# Shaping a minibinder against ribosome-binding factor A

The target is ribosome-binding factor A from Gammaproteobacteria, a protein that helps the small ribosomal subunit mature. The site spans a helix carrying A20, T21 and Q24, strand residues around T36 and V55, loops bearing F34, M56 and N57, and a helical stretch around I101.

Target sequence: MAREFSRSDRVAAEVQRELATTIQMEFRNPKLGFITVNTVRVSRDLDVAKVYVGVMNADESQIEESLKILNKSAPWLRHALSGRVRMRRVPELRFVFDESIERGARLTTLIENLDLPDKKDDADSD

The starting binder has 77 residues and meets the target mainly through helices 1 and 3.

Starting sequence: SMSEAEQIYYEVRYRIEEAKKRGELEEFREELKRLIRKVEESPLAETKEYRMLIIGLKELLFMLEELIRRARRAAAQ

Computed backbone of the complex, before any changes:
């Protein structure tokens, strides 16, 4: 916690902004559809960026296909990104499905269904 | 078939291209900000599709800000 607080966060934020734009403006794959770049997490050594992606209106096989397309194109996207960002080395990109969007909807539903004042169901497994 | 959220998203993309051609990017930025607020205030905002739509529209807003900034620099060179 005591480190230069923003280095990997700054890299993650810059990758997130520029990657979404790069995909929208330069990566034209008609099978990809509407996807969002929800979160980027960058490793401490700045070598790998884990990119959490939302996929609109998709079942599991469509999600898998979208991730395969993105991960197959990751080296190309990394190269395109390197021309737009101010970092010396762009992290390797690894795309994963953002499962938290499903979890968020579920939590909201659970809260709305509670009539009980018991909010102490601590998700301590979390 | 396209969901309502997808239709809104692709309509916004189309409108950005039109605004670019007409030099109206700053006007459309204000319209897009207003649309994002409307979507965020909708009862549908809690649905999975609209939560993703909000993220996607904010990504488009960021791209639009970049287009505006680049257009200003080109005009100033």
């Amino acid at each position: 916690m005591a480190r230069e607080f923003s280095r990997s966060d700054r890299v993650a934020a810059e990758v997130q902004r520029e990657l979404a734009t790069t995909i929208q403006m330069e990566f034209r794959n008609p099978k990809l559809g509407f996807i969002t770049v929800n979160t980027v997490r960058v490793s401490r050594d700045l070598d790998v960026a884990k990119v959490y992606v939302g996929v609109m209106n998709a079942d599991e096989s469509q999600i898998e296909e979208s991730l395969k397309i993105l991960n197959k194109s990751a080296p190309w996207l990394r190269h395109a990104l390197s021309g737009r960002v101010r970092m010396r080395r762009v992290p390797e990109l690894r795309f994963v499905f953002d499962e938290s969007i499903e979890r968020g909807a579920r939590l909201t539903t659970l809260i709305e269904n509670l009539d009980l004042p018991d909010k102490k169901d601590d998700a301590d497994s979390d | 078939s396209m969901s309502e959220a997808e239709q809104i998203y692709y309509e916004v993309r189309y409108r950005i291209e039109e605004a670019k051609k007409r030099g109206e990017l700053e006007e459309f930025r204000e319209e897009l900000k207003r649309l994002i607020r409307k979507v965020e205030e909708s009862p549908l905002a809690e649905t999975k599709e609209y939560r993703m739509l909000i993220i996607g529209l904010k990504e488009l807003l960021f791209m639009l800000e970049e287009l505006i900034r680049r257009a200003r620099r080109a005009a100033a060179q």

All structures and outcomes here are computer predictions, so real binding may differ. Each design makes one or two swaps in the working design, meaning the best one so far, and is compared with it.

## Helix 3 along the target's strands

The first design is M52Q. The binder's M52 nestles against target G54, V55, M56 and I101. The predicted binding call is unchanged, so methionine stays. Glutamine loses V55 and I101 but hydrogen-bonds to target T36 and the G54 backbone. Those polar contacts plausibly make up for the lost hydrophobic ones.

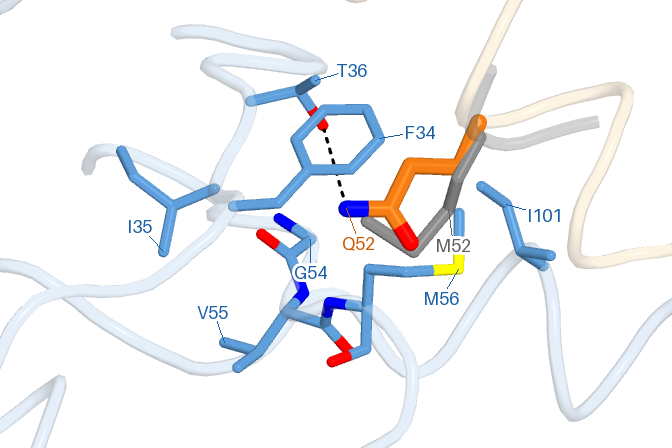
M52Q near target T36, G54, M56 and I101, with the old side chain gray, the new one orange and target residues blue. The close-ups each come from a single predicted structure, whose polar contacts are dashed; the text counts only contacts that most of the models share.

Next is E59Q. Binder E59 rests against target A20 and T36 and hydrogen-bonds to the V37 backbone. Relative to the working design, E59Q is predicted to bind about the same, and it is not kept. Glutamine retains the A20 contact and the V37 bond, though it loses T36. The negative charge appears dispensable here.

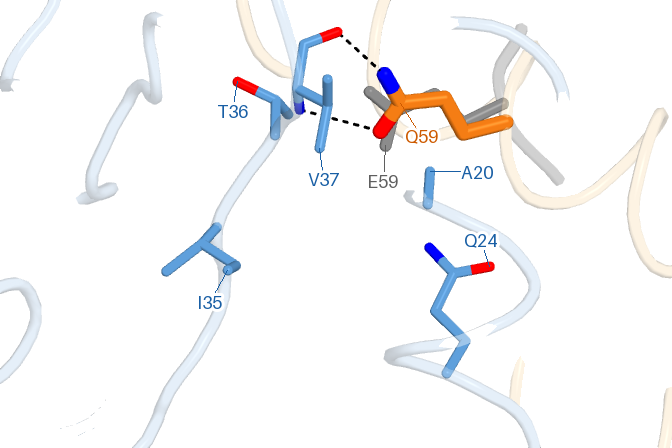
E59Q beside target A20, T36 and V37.

## Helix 1 at the M56 and N57 loop

E6D shortens a binder glutamate that lies against target M56 and N57 and hydrogen-bonds to N57. Swapped into the working design, it is expected to impair binding severely. The model finds no reliable placement for this binder. Aspartate keeps the charge but is one carbon shorter, so it may fail to reach N57.

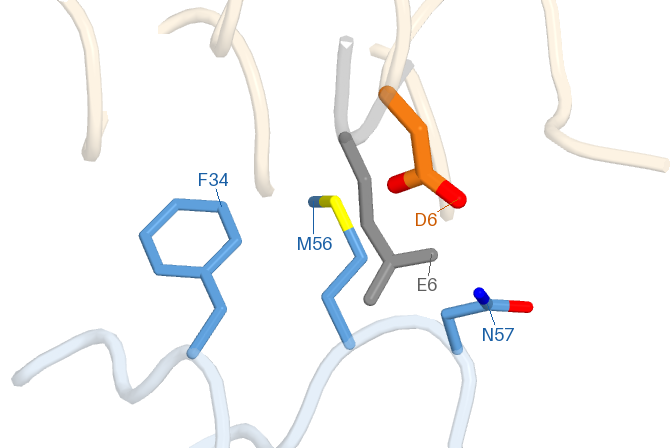
E6D with target F34, M56 and N57.

E6H puts a ring at the same binder position, again replacing the glutamate that meets target M56 and N57. Its predicted affinity is far lower, and the docking is again uncertain. Histidine can form hydrogen bonds, but it is stiffer and differently shaped. Together, the two swaps suggest that glutamate's reach and geometry matter, so E6 stays.

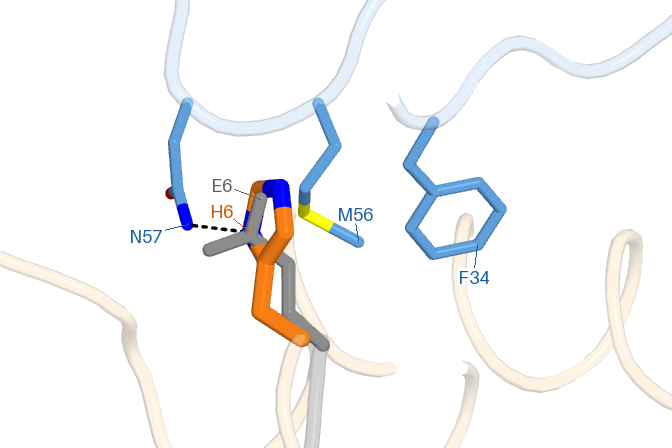
E6H facing target F34, M56 and N57.

## The edges near T21 and F34

E66I changes a helix 3 residue that has no consistent target contact in the starting design. If it is introduced, the predicted verdict is about no change, and it is left out. Isoleucine leans on target T21, while binder R51 loses its packing against target I101. The gain and loss may cancel.

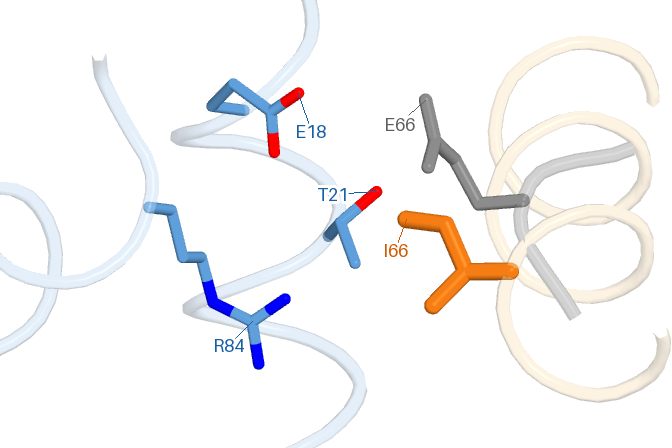
E66I near target E18, T21 and R84.

Y10T replaces a helix 1 tyrosine that lies against target F34 and hydrogen-bonds to its backbone. Here's the deal with this variant: it is predicted to bind worse, so tyrosine stays. No dependable bound arrangement emerges. Threonine still has a hydroxyl, but it probably cannot reach the backbone or cover F34 as an aromatic ring does.

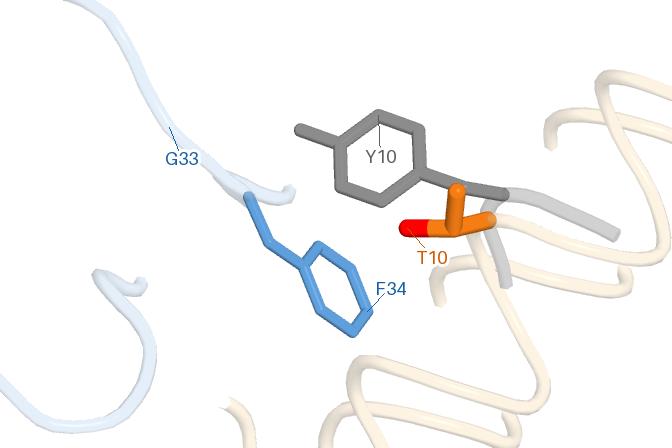
Y10T next to target G33 and F34.

## The middle of helix 3, by A20 and T36

E59N returns to the binder glutamate that touches target A20, T36 and the V37 backbone. The computed binding call is greatly improved, and this becomes the working design. Asparagine keeps the A20 contact and the V37 bond. Elsewhere, binder R13 gains a hydrogen bond to target Q24, binder L60 meets Q24, and binder E66 meets target T21.

Glutamine also removed the charge without a predicted benefit, so length is the likelier explanation. A shorter side chain may hold the same backbone bond while letting its neighbours settle closer to the target.

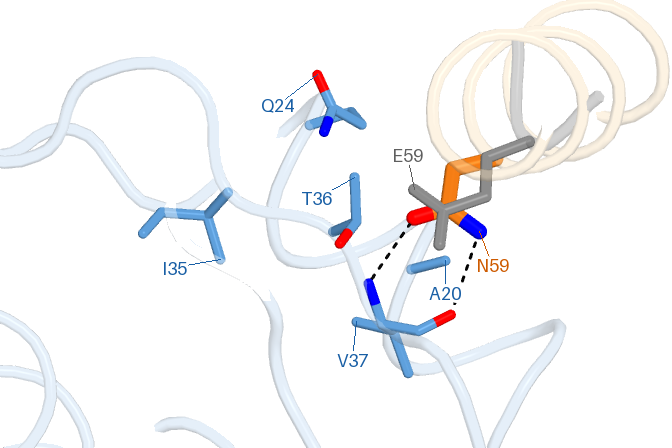
E59N among target A20, Q24, T36 and V37.

I55A trims a binder isoleucine that sits against target T36 and N38. Relative to the working design, it is expected to bind far worse and is dropped. Alanine only grazes those residues. Binder Y10 also loses its bond to the target F34 backbone, and binder L60 leaves target Q24. Isoleucine's bulk seems to steady the binder well beyond its own patch.

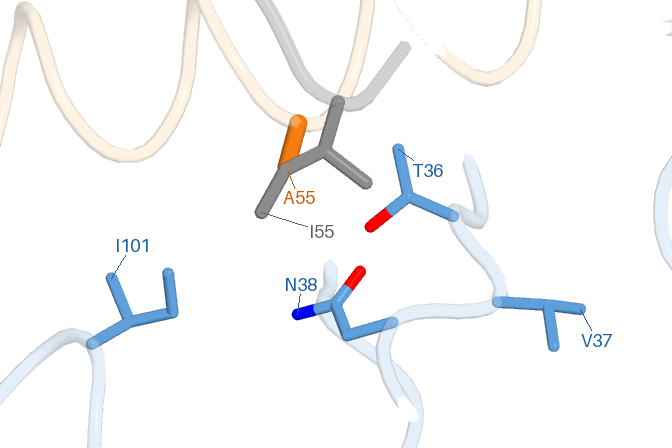
I55A opposite target T36, V37 and N38.

N59R replaces the binder asparagine that touches target A20 and bonds to the V37 backbone. This swap is predicted to impair binding heavily, so N59 remains. The model cannot settle on a complex. Arginine is long and positively charged, and it likely does not fit where the short amide does best.

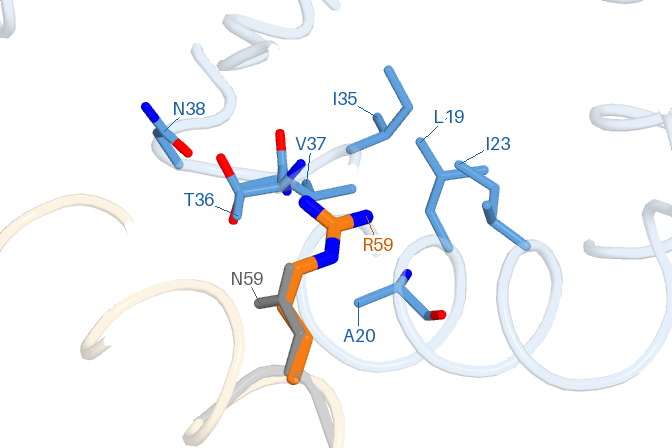
N59R laid onto the earlier design's pose, near target A20, I23, T36 and V37.

## Along the target helix from Q16 to M25

R13S+R70W changes two binder arginines. R13 hydrogen-bonds to target Q24, while R70 touches target M25, forms a salt bridge with E26 and sits near the like-charged R84. Predicted affinity is far lower, and neither swap is kept. No trustworthy docking results. Serine may be too short for Q24, and tryptophan cannot form the salt bridge, but the two effects cannot be separated.

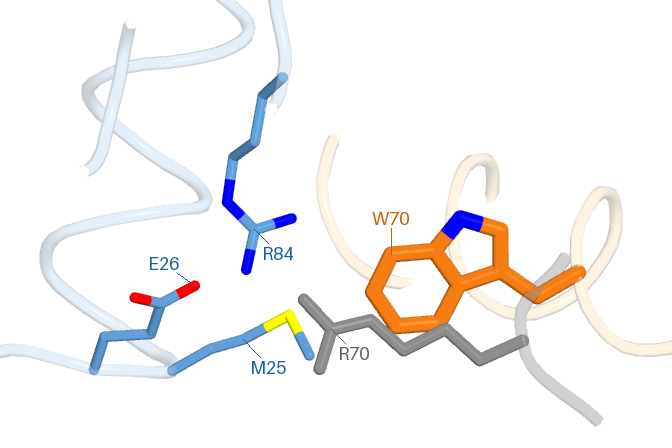
R70W with target M25, E26 and R84.

E66D+R70D puts two aspartates on helix 3. In the working design, binder E66 touches target T21 and M25 and pairs with R84, despite the nearby negative E18. Binder R70 touches target M25 and pairs with E26. With both swaps in, the expected verdict is severe impairment, so they are discarded.

The binder's placement becomes uncertain. D66 may fall short of target R84, and D70 could repel target E26, though either swap might account for the result.

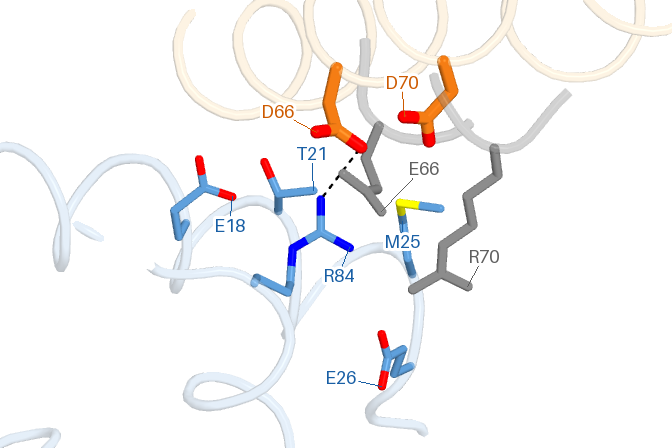
E66D+R70D near target E18, T21, M25, E26 and R84.

S3N+F62W combines a swap near the binder's N-terminus, where S3 has no lasting target contact, with one at F62, which rests on target R17. This variant is predicted to bind better, and both swaps enter the working design.

N3 only brushes target M56 and N57, whereas W62 spreads across target Q16, R17 and A20. The larger ring is a plausible source of the gain, since it can cover the nonpolar parts of those side chains. Neither swap is tested alone, however, so the credit stays with the pair.

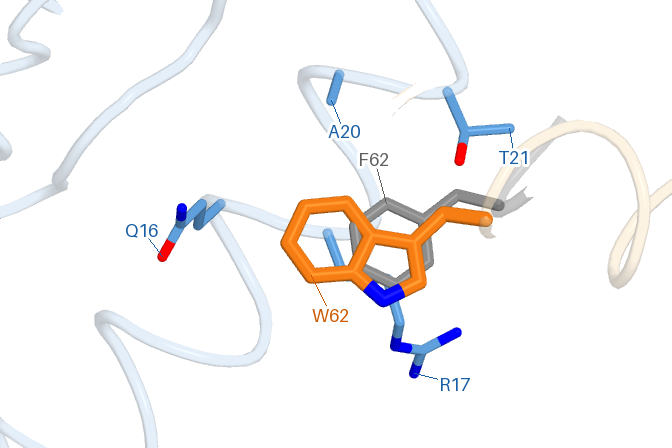
F62W against target Q16, R17, A20 and T21.

## Around M56 and I101

N3T+M52N changes the binder's N3, in faint contact with target M56 and N57, and its M52, seated against target G54, V55, M56 and I101. The modelled binding call is greatly weakened, and the pair is dropped.

T3 does meet target N57, but N52 hardly reaches the surface methionine covered. Binder Y10 loses its bond to target F34, and binder E49 leaves target M56. Since glutamine was tolerated at 52 in the starting design, asparagine may simply be too short, although T3 could contribute.

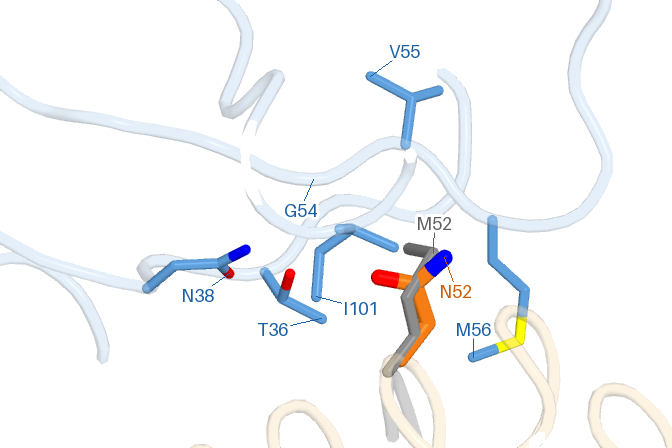
M52N near target T36, G54, V55, M56 and I101.

R51Q+M52A alters two binder neighbours. R51 bonds to the target I101 backbone and touches I101 and G104, while M52 covers the patch between target G54, M56 and I101. Relative to the working design, this variant is predicted to bind worse and is not kept.

Both new residues merely skim I101, and the binder shifts. Its E6 now bonds to target N57 through the backbone, Y9 meets target M56, and R13 meets target F34. Its Y10 and R13 lose their bonds to the target backbone at F34 and Q24. The rearrangement apparently cannot replace the two long side chains.

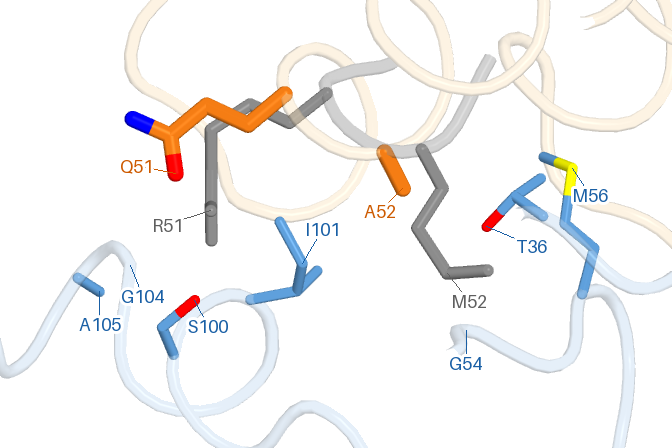
R51Q+M52A beside target G54, M56, I101 and G104.

## Along the length of helix 3

L53F+E66P replaces binder L53, which lightly touches target F34 and M56, and binder E66, which contacts target T21 and M25 and forms a salt bridge with R84. The change is expected to impair binding drastically, so both originals stay. The model gives no convincing complex. Proline removes the charge and tends to disrupt a helix, while phenylalanine may crowd its surroundings. Either could be responsible.

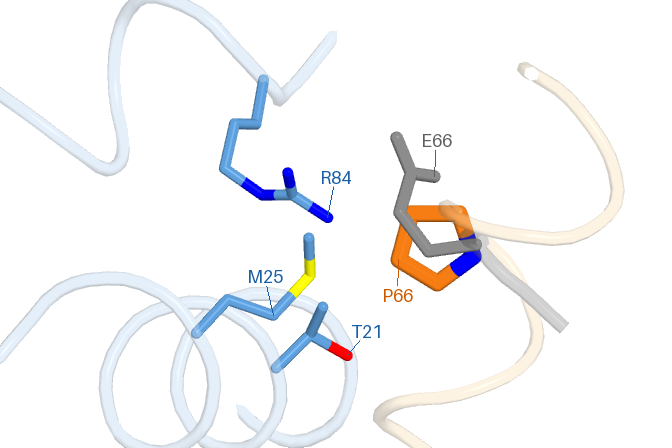
E66P laid onto the earlier design's pose, near target T21, M25 and R84.

M52L exchanges the binder methionine lying against target G54, V55, M56 and I101 for another hydrophobic residue. Predicted affinity is lower, so methionine stays. Leucine keeps M56 and I101 but misses G54 and V55. Binder Y10 loses its hold on target F34, and binder K48 stops packing against target E102.

Hydrophobicity alone seems insufficient. Methionine and glutamine are both long and flexible, and both reach G54, which the shorter, branched leucine does not.

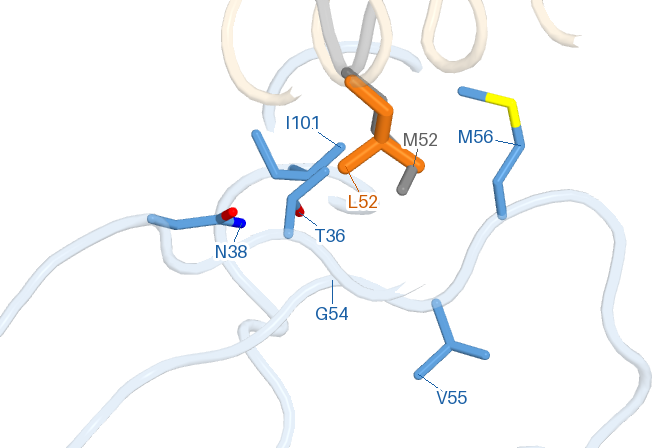
M52L with target G54, V55, M56 and I101.

## The start of helix 1

Q7R changes a binder glutamine with no steady hold on the target. If it is introduced, the predicted verdict is improvement, and it joins the working design. Arginine makes no consistent target contact either. Elsewhere, the backbone of binder S1 gains a hydrogen bond to target N57, and binder K48 loses contact with target I101. The effect may be indirect, as the contacts do not clearly explain it.

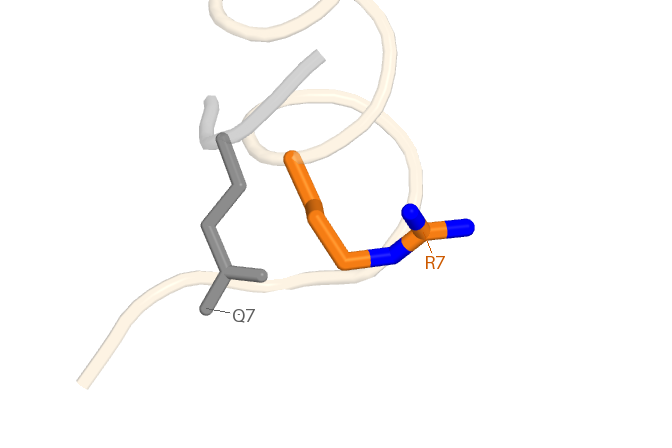
Q7R, with no target residue close enough to be drawn.

## What this target wants from a binder

The best design overall carries S3N+Q7R+E59N+F62W. It is predicted to bind far better than the start, and its interface is modelled with confidence.

Final sequence: SMNEAERIYYEVRYRIEEAKKRGELEEFREELKRLIRKVEESPLAETKEYRMLIIGLKNLLWMLEELIRRARRAAAQ

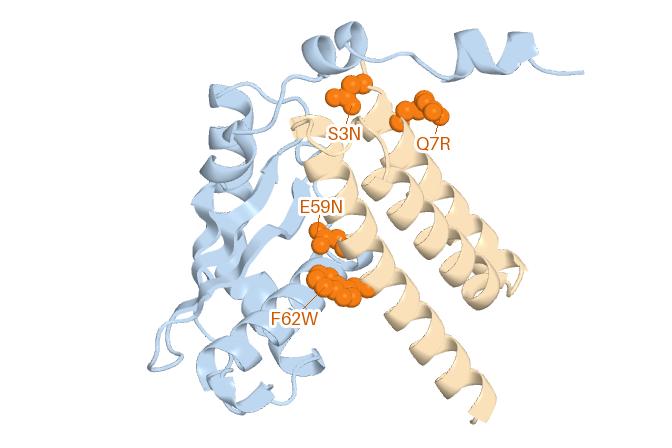
The whole final complex, with the target pale blue, the binder pale orange and side chains that differ from the start as orange spheres.

On binder helix 3, the predictions favor a short, neutral amide at 59 bonding to the target V37 backbone, and isoleucine's bulk at 55 against target T36 and N38. Position 52 suits a long, flexible side chain that reaches target G54, with methionine retained and glutamine comparable in the starting design. Tryptophan at 62 covers target Q16, R17 and A20, though its support comes only alongside S3N.

On binder helix 1, they favor glutamate at 6 for target M56 and N57, and tyrosine at 10 for target F34. Arginine at 7 is favored for unclear reasons.

Other binder residues look worth keeping, on weaker evidence from paired swaps. R13 bonds to target Q24, R51 to the target I101 backbone, and E66 and R70 form salt bridges with target R84 and E26, respectively.

The predictions argue against shortening binder residues 6, 10, 52 or 55, and against histidine at 6 or arginine at 59. Paired aspartates at 66 and 70 also look risky, as does proline within helix 3. Across this surface, they favor matching each side chain's length to the target atoms it has to reach, because keeping the same charge or hydrophobicity is often not enough.